# Designing an antibody Fv against ribonuclease P protein component 4

The target is ribonuclease P protein component 4: MRELARERIDILFNMAVKVYPHNKELARRYVFLAFKIAMRARIRIPRRWRWRYCKKCFSPMIPGVNALVRIKPKGESYIVIHCLDCGNIYRIPLKRRDRGR

The starting Fv, numbered sequentially along each chain: VH: DVQLQESGPSLVKPSQTLSLTCSVTGDSISEHNWSWIRKFPGNRLEYMGFVSPKGIVMYNPSLKSRISITRDTSKNQYYLDLNSVTTEDTATYYCANGGLDYWGQGTLVTVSA VL: DIVLTQSPATLSVTPGNSVSLSCRASQSVDFFLHWYQQKSHESPRLLIKYATTLESGIPSRFSGSGSGTDFTLSINSVETEDFGMYFCQQAYVFPYTFGGGTKLEIK

A model of the two together, with the target as the first chain:
Amino acid sequence: MRELARERIDILFNMAVKVYPHNKELARRYVFLAFKIAMRARIRIPRRWRWRYCKKCFSPMIPGVNALVRIKPKGESYIVIHCLDCGNIYRIPLKRRDRGR
Amino acid sequence: DVQLQESGPSLVKPSQTLSLTCSVTGDSISEHNWSWIRKFPGNRLEYMGFVSPKGIVMYNPSLKSRISITRDTSKNQYYLDLNSVTTEDTATYYCANGGLDYWGQGTLVTVSA
Amino acid sequence: DIVLTQSPATLSVTPGNSVSLSCRASQSVDFFLHWYQQKSHESPRLLIKYATTLESGIPSRFSGSGSGTDFTLSINSVETEDFGMYFCQQAYVFPYTFGGGTKLEIK
């Protein structure tokens, strides 16, 4: 049950990224559905997707497309992610060896 | 079919402003990110910056306050202004969409007295 | 800025042989690495997006692998149309950066 939910979440996030350039609203629906599946299955969103969606508007946050990622200050304190679709900003504490894991 | 075309002067004097236009056909510029990239002699590529659908601009810090990217959605065009140019700004300038899967043909701009 | 180091700088190959091009990042870019081809007097052409995804219309002899800091572009059975420059590009952390390129030339 929980492994099936993780597989569905991965599929939905991948579909959201793929469809985003063509249909932003459908991409948001896929992300929202993935979020609901995780809640109902009582599992956390897989680590590879954690900061890959906006918790405010449920857009997939795709660096280089609709999300701006910066390291502040001088790469030792935190990562800043701007969702360019809704303007929300996320500040994620950075541990040098754990970034991107 | 999305097409991008750069236009502007091929020769600019030092200390002047380099101004380029990208004309986009086949899609509306109001719905996408639009980028400027340049290629120096010796095959070094530099991502210069972009403008977003909501008008947010982001510039490469290497260009400091010299760069401006603007757009005119009624003409389906977006623009590059680079102030206070030097011979080191001699490059081929490309416009491209945000995903860099559609590029203009490029325009060589030479900065020379 | 994230530095991308491409190697080798020049690769001479006889058509029909296979090659691999390397791109190494100074810090992790996850899978947000893209590969471009640029022939003389042409604009860059996107080949591979997100490290491994073949762009629509690109021949299947092109493939990408890697994640984090080490990435490879592979060309199976090089054809004469494949000669030119190849660039990697990270789109993870702004400002986005390009590698110095690998020139693929006929042996």

Every structure and outcome here reflects a prediction model's view of the interface, not a laboratory measurement.

## Light-chain Y50W

What does a larger ring at light-chain position 50 do? Y50W improves predicted binding and enters the baseline. Tyr50 rests against target Ile62, whereas Trp50 only grazes target Val17, Ile62 and Val65. Wider reach over this nonpolar patch may help, though such faint contacts explain little.

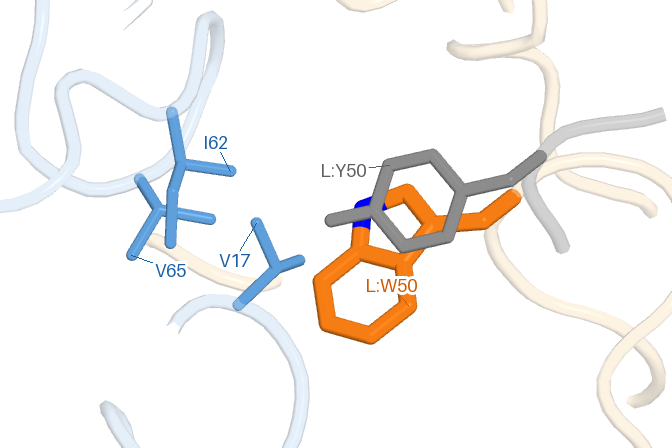
Light-chain Y50W, with the old side chain gray, the new one orange, and target Val17, Ile62 and Val65 blue. Throughout, dashed lines are the polar contacts of just the one model drawn; the discussion ignores those that don't recur across predictions.

## Heavy-chain M58W

How does tryptophan compare with heavy-chain Met58? M58W gives a better predicted binder and is kept. Both side chains touch target Leu68, but the ring trades target Arg70 for His82. Its broad, rigid face may cover the leucine better than flexible methionine does.

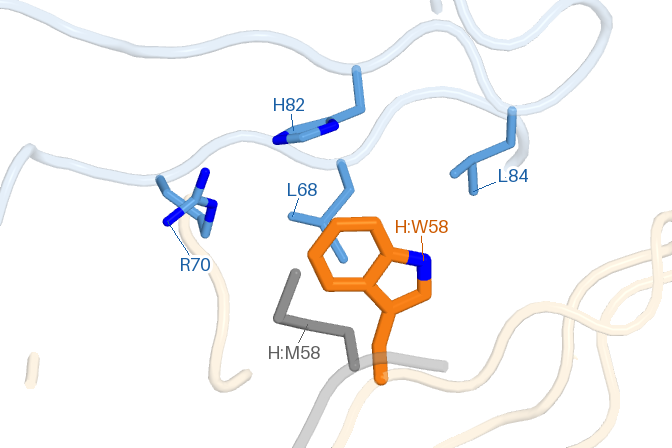
Heavy-chain M58W with target Leu68, Arg70, His82 and Leu84.

## Heavy-chain F50Y and light-chain F94E

What follows when two phenylalanines become more polar? Predicted binding is greatly reduced. In the baseline, heavy-chain Phe50 meets target Leu68 and Leu84, while light-chain Phe94 meets Leu68 and forms a backbone hydrogen bond with target Val69. The variant cannot be placed reliably. Polar groups may suit these leucines poorly, but neither change is isolated.

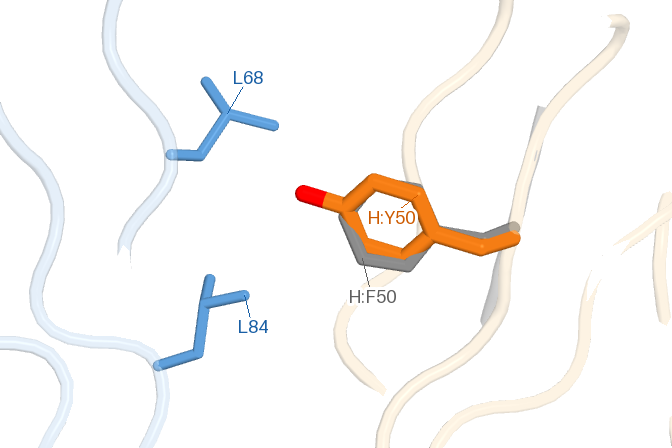
Heavy-chain F50Y laid onto the baseline pose, beside target Leu68 and Leu84.

## Light-chain F32L and Y92F

What if light-chain Phe32 loses its ring and Tyr92 its hydroxyl? The variant is far inferior by the score. Both original rings lie against target Pro63, and Phe32 also meets target Arg52. No dependable pose remains to show which change matters.

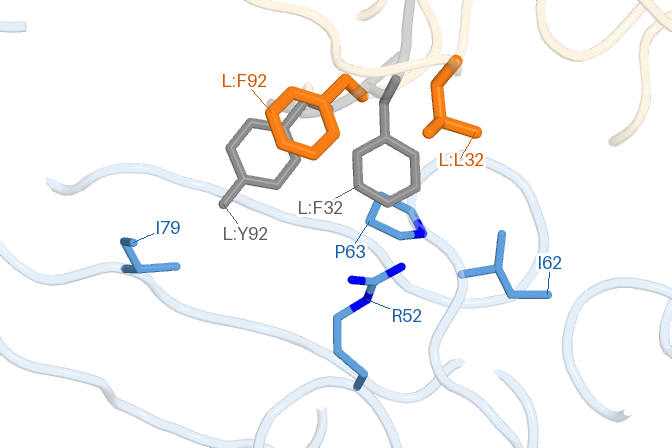
Light-chain F32L and Y92F near target Arg52, Pro63 and Ile79.

## Light-chain F94L

How does leucine fare in place of light-chain Phe94? F94L is expected to reduce affinity sharply. Phenylalanine contacts target Leu68 and bonds to the backbone of target Val69, while the variant has no convincing placement. Leucine may fill the space less well in this setting.

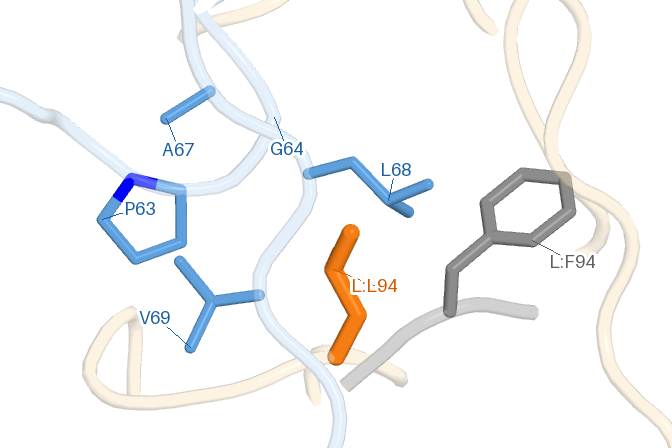
Light-chain F94L with target Pro63, Leu68 and Val69.

## Heavy-chain F50Y and G98A

What comes of adding a hydroxyl and a methyl group to the heavy chain? F50Y with G98A makes a much poorer predicted binder. Phe50 sits on target Leu68 and Leu84, and Gly98 skims target Gly64. Either addition might crowd the interface, but the variant's pose is too uncertain to tell.

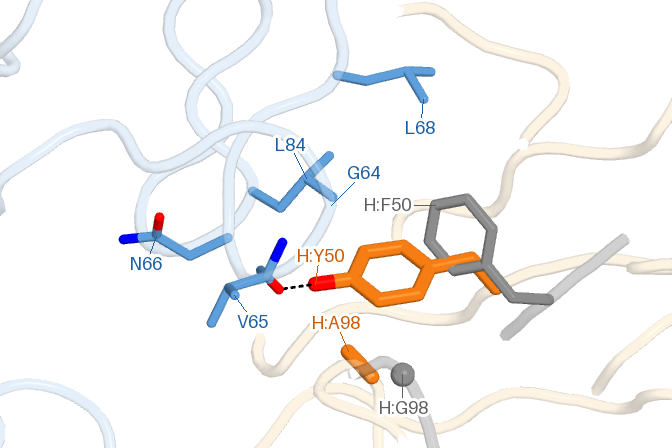
Heavy-chain F50Y and G98A near target Gly64, Leu68 and Leu84.

## Heavy-chain N33A and light-chain F94L

What happens when heavy-chain N33A accompanies light-chain F94L? Predicted binding is improved, and both join the baseline. Asn33's hydrogen bond to the target Val65 backbone gives way to alanine packing against that valine. Leu94 retains phenylalanine's contacts and adds target Pro63 and Gly64.

The pose shifts: heavy-chain Lys54 bonds to the target Asp85 backbone and heavy-chain Ile56 reaches target Leu84, while light-chain Asp30 loses its salt bridge to target Arg52. Since F94L alone fares badly, Ala33 probably permits a seating that suits leucine.

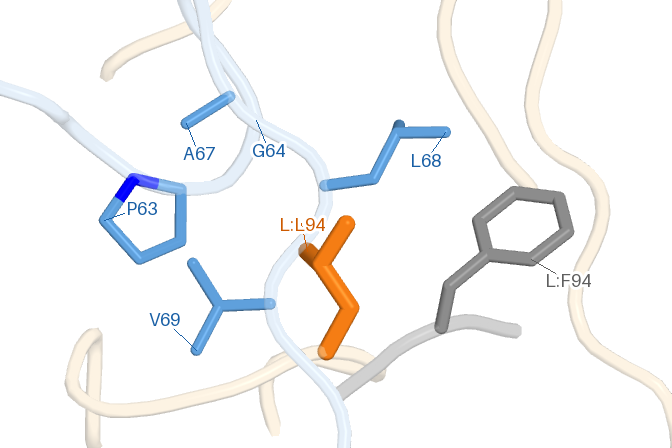
Light-chain F94L with target Pro63, Gly64, Leu68 and Val69.

## Light-chain A91W

What does tryptophan do in place of light-chain Ala91? A91W is inferior by the score. Alanine brushes target Arg52 and Pro63, and tryptophan presses on target Ile62 and Pro63. However, light-chain Leu94 loses Pro63 and light-chain Phe31 loses target Trp49, suggesting that the bulk displaces useful neighbors.

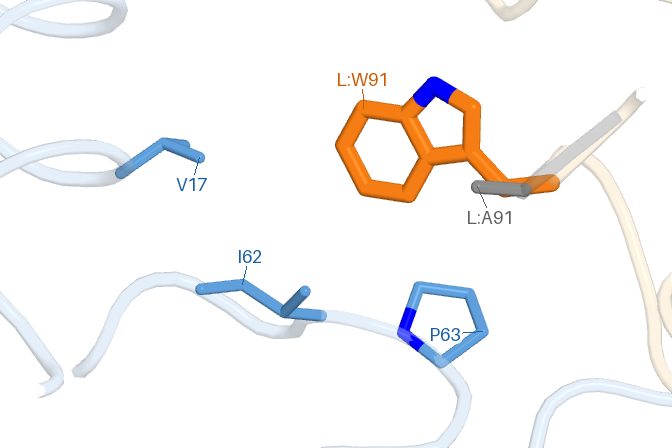
Light-chain A91W with target Val17, Ile62 and Pro63.

## Heavy-chain F50T and light-chain T53W

How does removing one ring while adding another turn out? The pair is expected to reduce affinity greatly. Heavy-chain Phe50 covers target Gly64, Leu68 and Leu84, and light-chain Thr53 touches target Lys18. The variant lacks a trustworthy pose. Losing the phenyl ring is a plausible cause, though T53W may contribute.

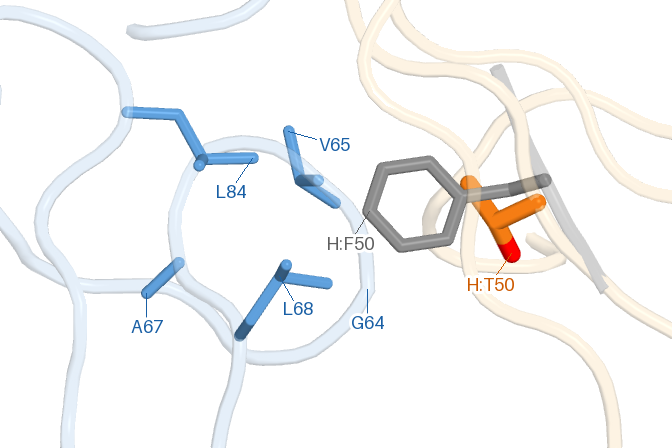
Heavy-chain F50T with target Gly64, Leu68 and Leu84.

## Light-chain W50Y and L94F

What if light-chain positions 50 and 94 regain their starting residues? The result is a much poorer predicted binder. Tyr50 exchanges tryptophan's contact with target Val17 for glancing ones with Ile62 and Val65. Phe94 holds target Leu68 and Val69 but loses Pro63 and Gly64. The pose shifts, restoring the salt bridge to target Arg52 but costing heavy-chain contacts with target Gly64, Val65 and Leu84, which may matter more.

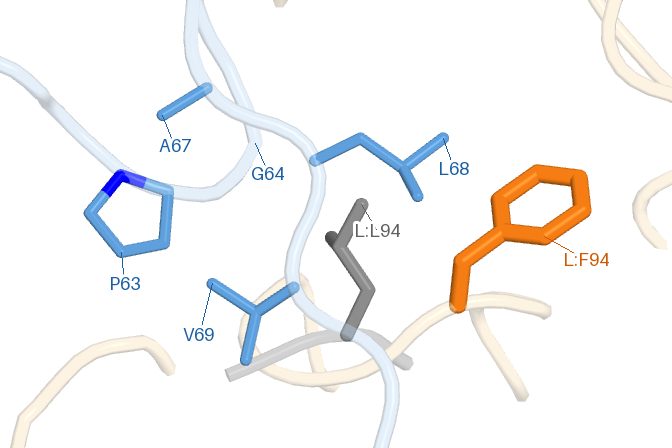
Light-chain L94F with target Pro63, Gly64, Leu68 and Val69.

## Heavy-chain K54V and light-chain A91W

How does light-chain A91W fare alongside heavy-chain K54V? Predicted binding is reduced by a wide margin. In the baseline, Lys54 bonds to the target Asp85 backbone and Ala91 grazes target Arg52 and Pro63. No reliable pose emerges. Valine's side chain cannot donate that bond, which may compound the cost of tryptophan's bulk.

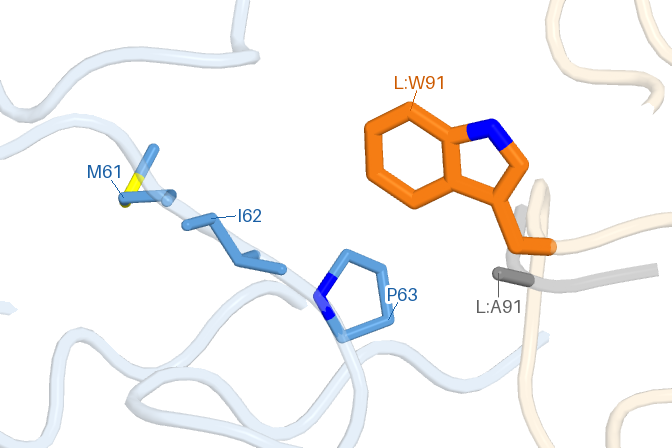
Light-chain A91W with target Met61, Ile62 and Pro63.

## Light-chain Q27L and W50Y

What results from pairing light-chain Q27L with W50Y? The variant is superior by the score and becomes the baseline. Leu27 settles against target Ile71, which glutamine hardly reaches, and Tyr50 keeps tryptophan's contact with target Val17. The new nonpolar pairing may explain the gain, though it is not isolated. Tyrosine's acceptance here also points to L94F as the likelier problem in the earlier double reversion.

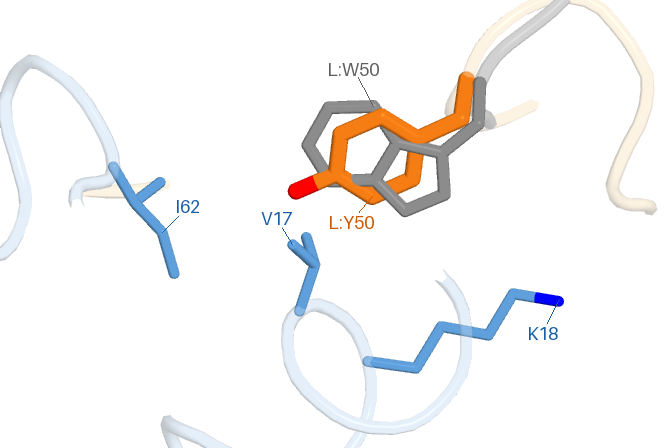
Light-chain W50Y with target Val17, Lys18 and Ile62.

## Heavy-chain G98Y with light-chain F32G and Y92I

What if the heavy chain gains a ring while the light chain gives up two? These changes are expected to reduce affinity severely. Heavy-chain Gly98 skims target Gly64 and Val65. Light-chain Phe32 meets target Trp49 and Arg52, and light-chain Tyr92 both touches and hydrogen-bonds to that arginine. The variant cannot be positioned with confidence, so crowding and lost packing both remain possible causes.

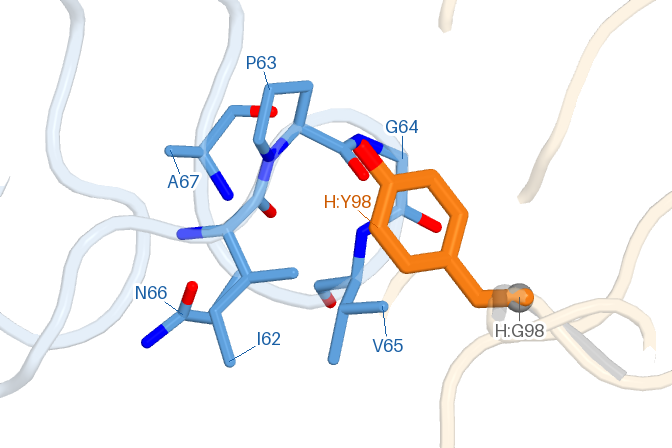
Heavy-chain G98Y laid onto the baseline pose, near target Pro63, Gly64 and Val65.

## Heavy-chain F50L and light-chain V93I

How do two changes that stay nonpolar perform? The variant is far inferior by the score. Heavy-chain Leu50 keeps target Leu68 but loses Gly64 and Leu84, and light-chain Ile93 keeps target Ile71 but loses Val69. Light-chain ring contacts with target Arg48 and Trp49 also vanish, despite gains elsewhere. Shape appears to matter as well as hydrophobicity.

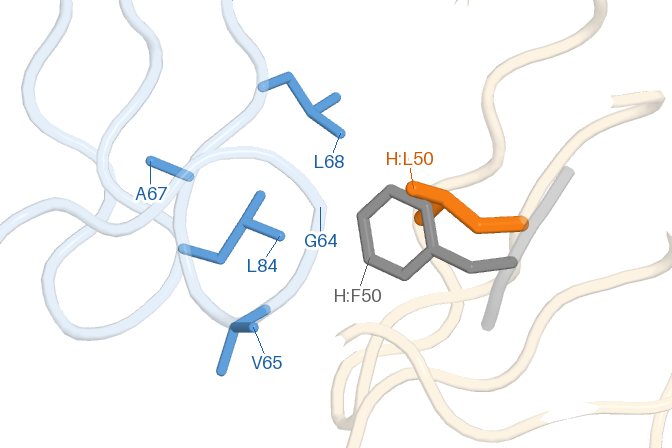
Heavy-chain F50L with target Gly64, Leu68 and Leu84.

## Heavy-chain W58P

What is the effect of proline at heavy-chain position 58? W58P greatly reduces predicted binding. Tryptophan now lies against target Leu68 and Arg70, whereas proline reaches only Leu68, and heavy-chain Phe50 loses that leucine. A smaller surface or a constrained backbone could unsettle this cluster.

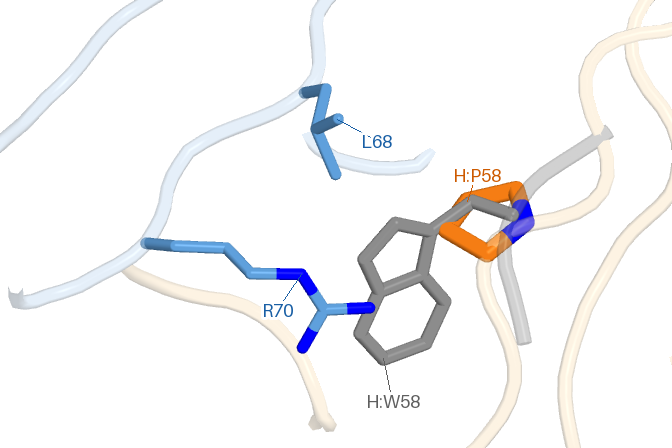
Heavy-chain W58P with target Leu68 and Arg70.

## Light-chain A91W with Leu27 and Tyr50 in place

How does light-chain A91W behave on this baseline? It gives a much poorer predicted binder. Tryptophan makes fuller contact with target Pro63 than alanine does, but light-chain Leu94 loses target Pro63 and Gly64. Again, the two side chains seem to compete for one surface.

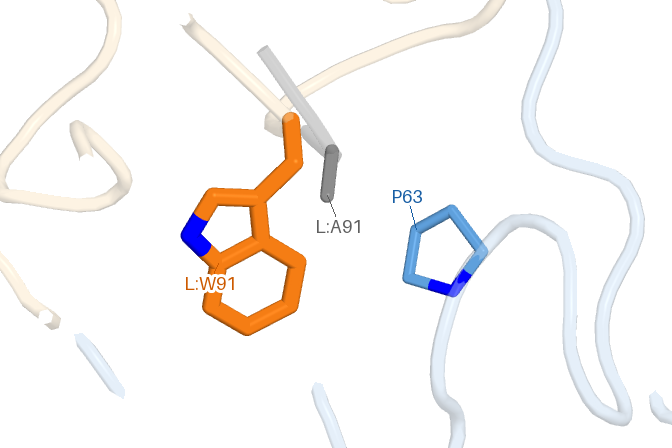
Light-chain A91W beside target Pro63.

## Light-chain L27I and F31Y

What do the conservative light-chain changes L27I and F31Y bring? Predicted binding is essentially unchanged, and the baseline stays. Ile27 has a fainter contact with target Ile71 than leucine does, and Tyr31 keeps target Arg48 while losing Trp49. These contacts appear to allow some latitude.

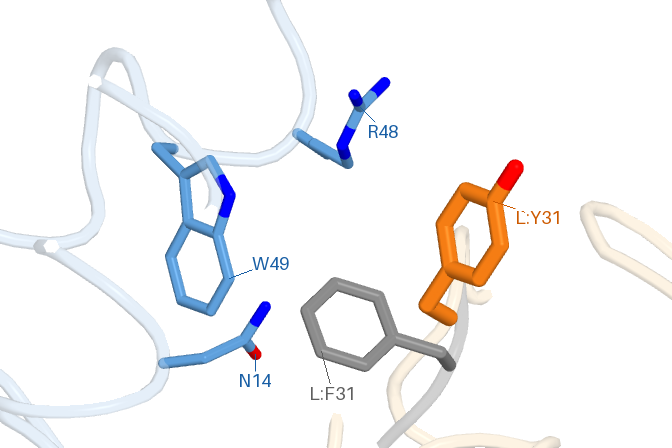
Light-chain F31Y with target Asn14, Arg48 and Trp49.

## Heavy-chain H32N and P53A with light-chain Y96L

What happens when heavy-chain His32 and Pro53 and light-chain Tyr96 all shrink? The combination is expected to enhance affinity and is carried forward. Where histidine only brushes target Pro21, Asn32 rests on it and hydrogen-bonds to its backbone. Ala53 gives up proline's faint contacts with target Lys24 and Val65. Leu96 merely grazes target Pro63, losing tyrosine's packing and hydrogen bond there. The new bond may outweigh these losses, but no single change can be credited.

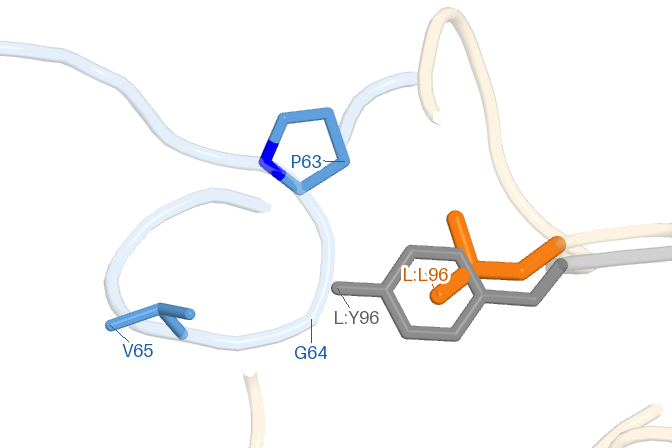
Light-chain Y96L with target Pro63, Gly64 and Val65.

## The resulting design

The best design is this last variant, a far better predicted binder than the start, with a confidently modelled interface. It carries heavy-chain H32N, N33A, P53A and M58W, plus light-chain Q27L, F94L and Y96L.

Its sequence: VH: DVQLQESGPSLVKPSQTLSLTCSVTGDSISENAWSWIRKFPGNRLEYMGFVSAKGIVWYNPSLKSRISITRDTSKNQYYLDLNSVTTEDTATYYCANGGLDYWGQGTLVTVSA VL: DIVLTQSPATLSVTPGNSVSLSCRASLSVDFFLHWYQQKSHESPRLLIKYATTLESGIPSRFSGSGSGTDFTLSINSVETEDFGMYFCQQAYVLPLTFGGGTKLEIK

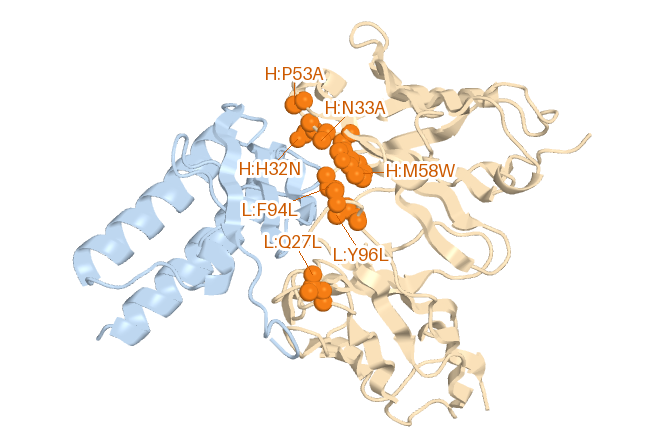
The final complex, with the target pale blue, the binder pale orange and side chains that differ from the start as orange spheres.

## What this target wants from a binder

The predictions favor closely fitted nonpolar cover of target Pro63 to Val69 and Leu84. Heavy-chain Phe50 and Trp58 and light-chain Leu94 converge on target Leu68, with that light-chain leucine favored only alongside small heavy-chain Ala33. Light-chain Val93 and Leu27 and heavy-chain Ile56 extend the nonpolar surface. Light-chain rings at positions 31, 32 and 92 cover target Arg48, Trp49 and Arg52, and either tyrosine or tryptophan at light-chain position 50 reaches target Val17.

The favored hydrogen bonds largely involve the target's backbone: heavy-chain Asn32 to Pro21, heavy-chain Lys54 to Asp85, and the light-chain Leu94 backbone to Val69. The salt bridge to target Arg52 appears dispensable.

The predictions disfavor tryptophan at light-chain position 91 and proline at heavy-chain position 58. Every variant replacing heavy-chain Phe50, Lys54 or Gly98, or light-chain Phe32, Tyr92 or Val93, also fares much worse, so these are safest retained, although none is changed alone.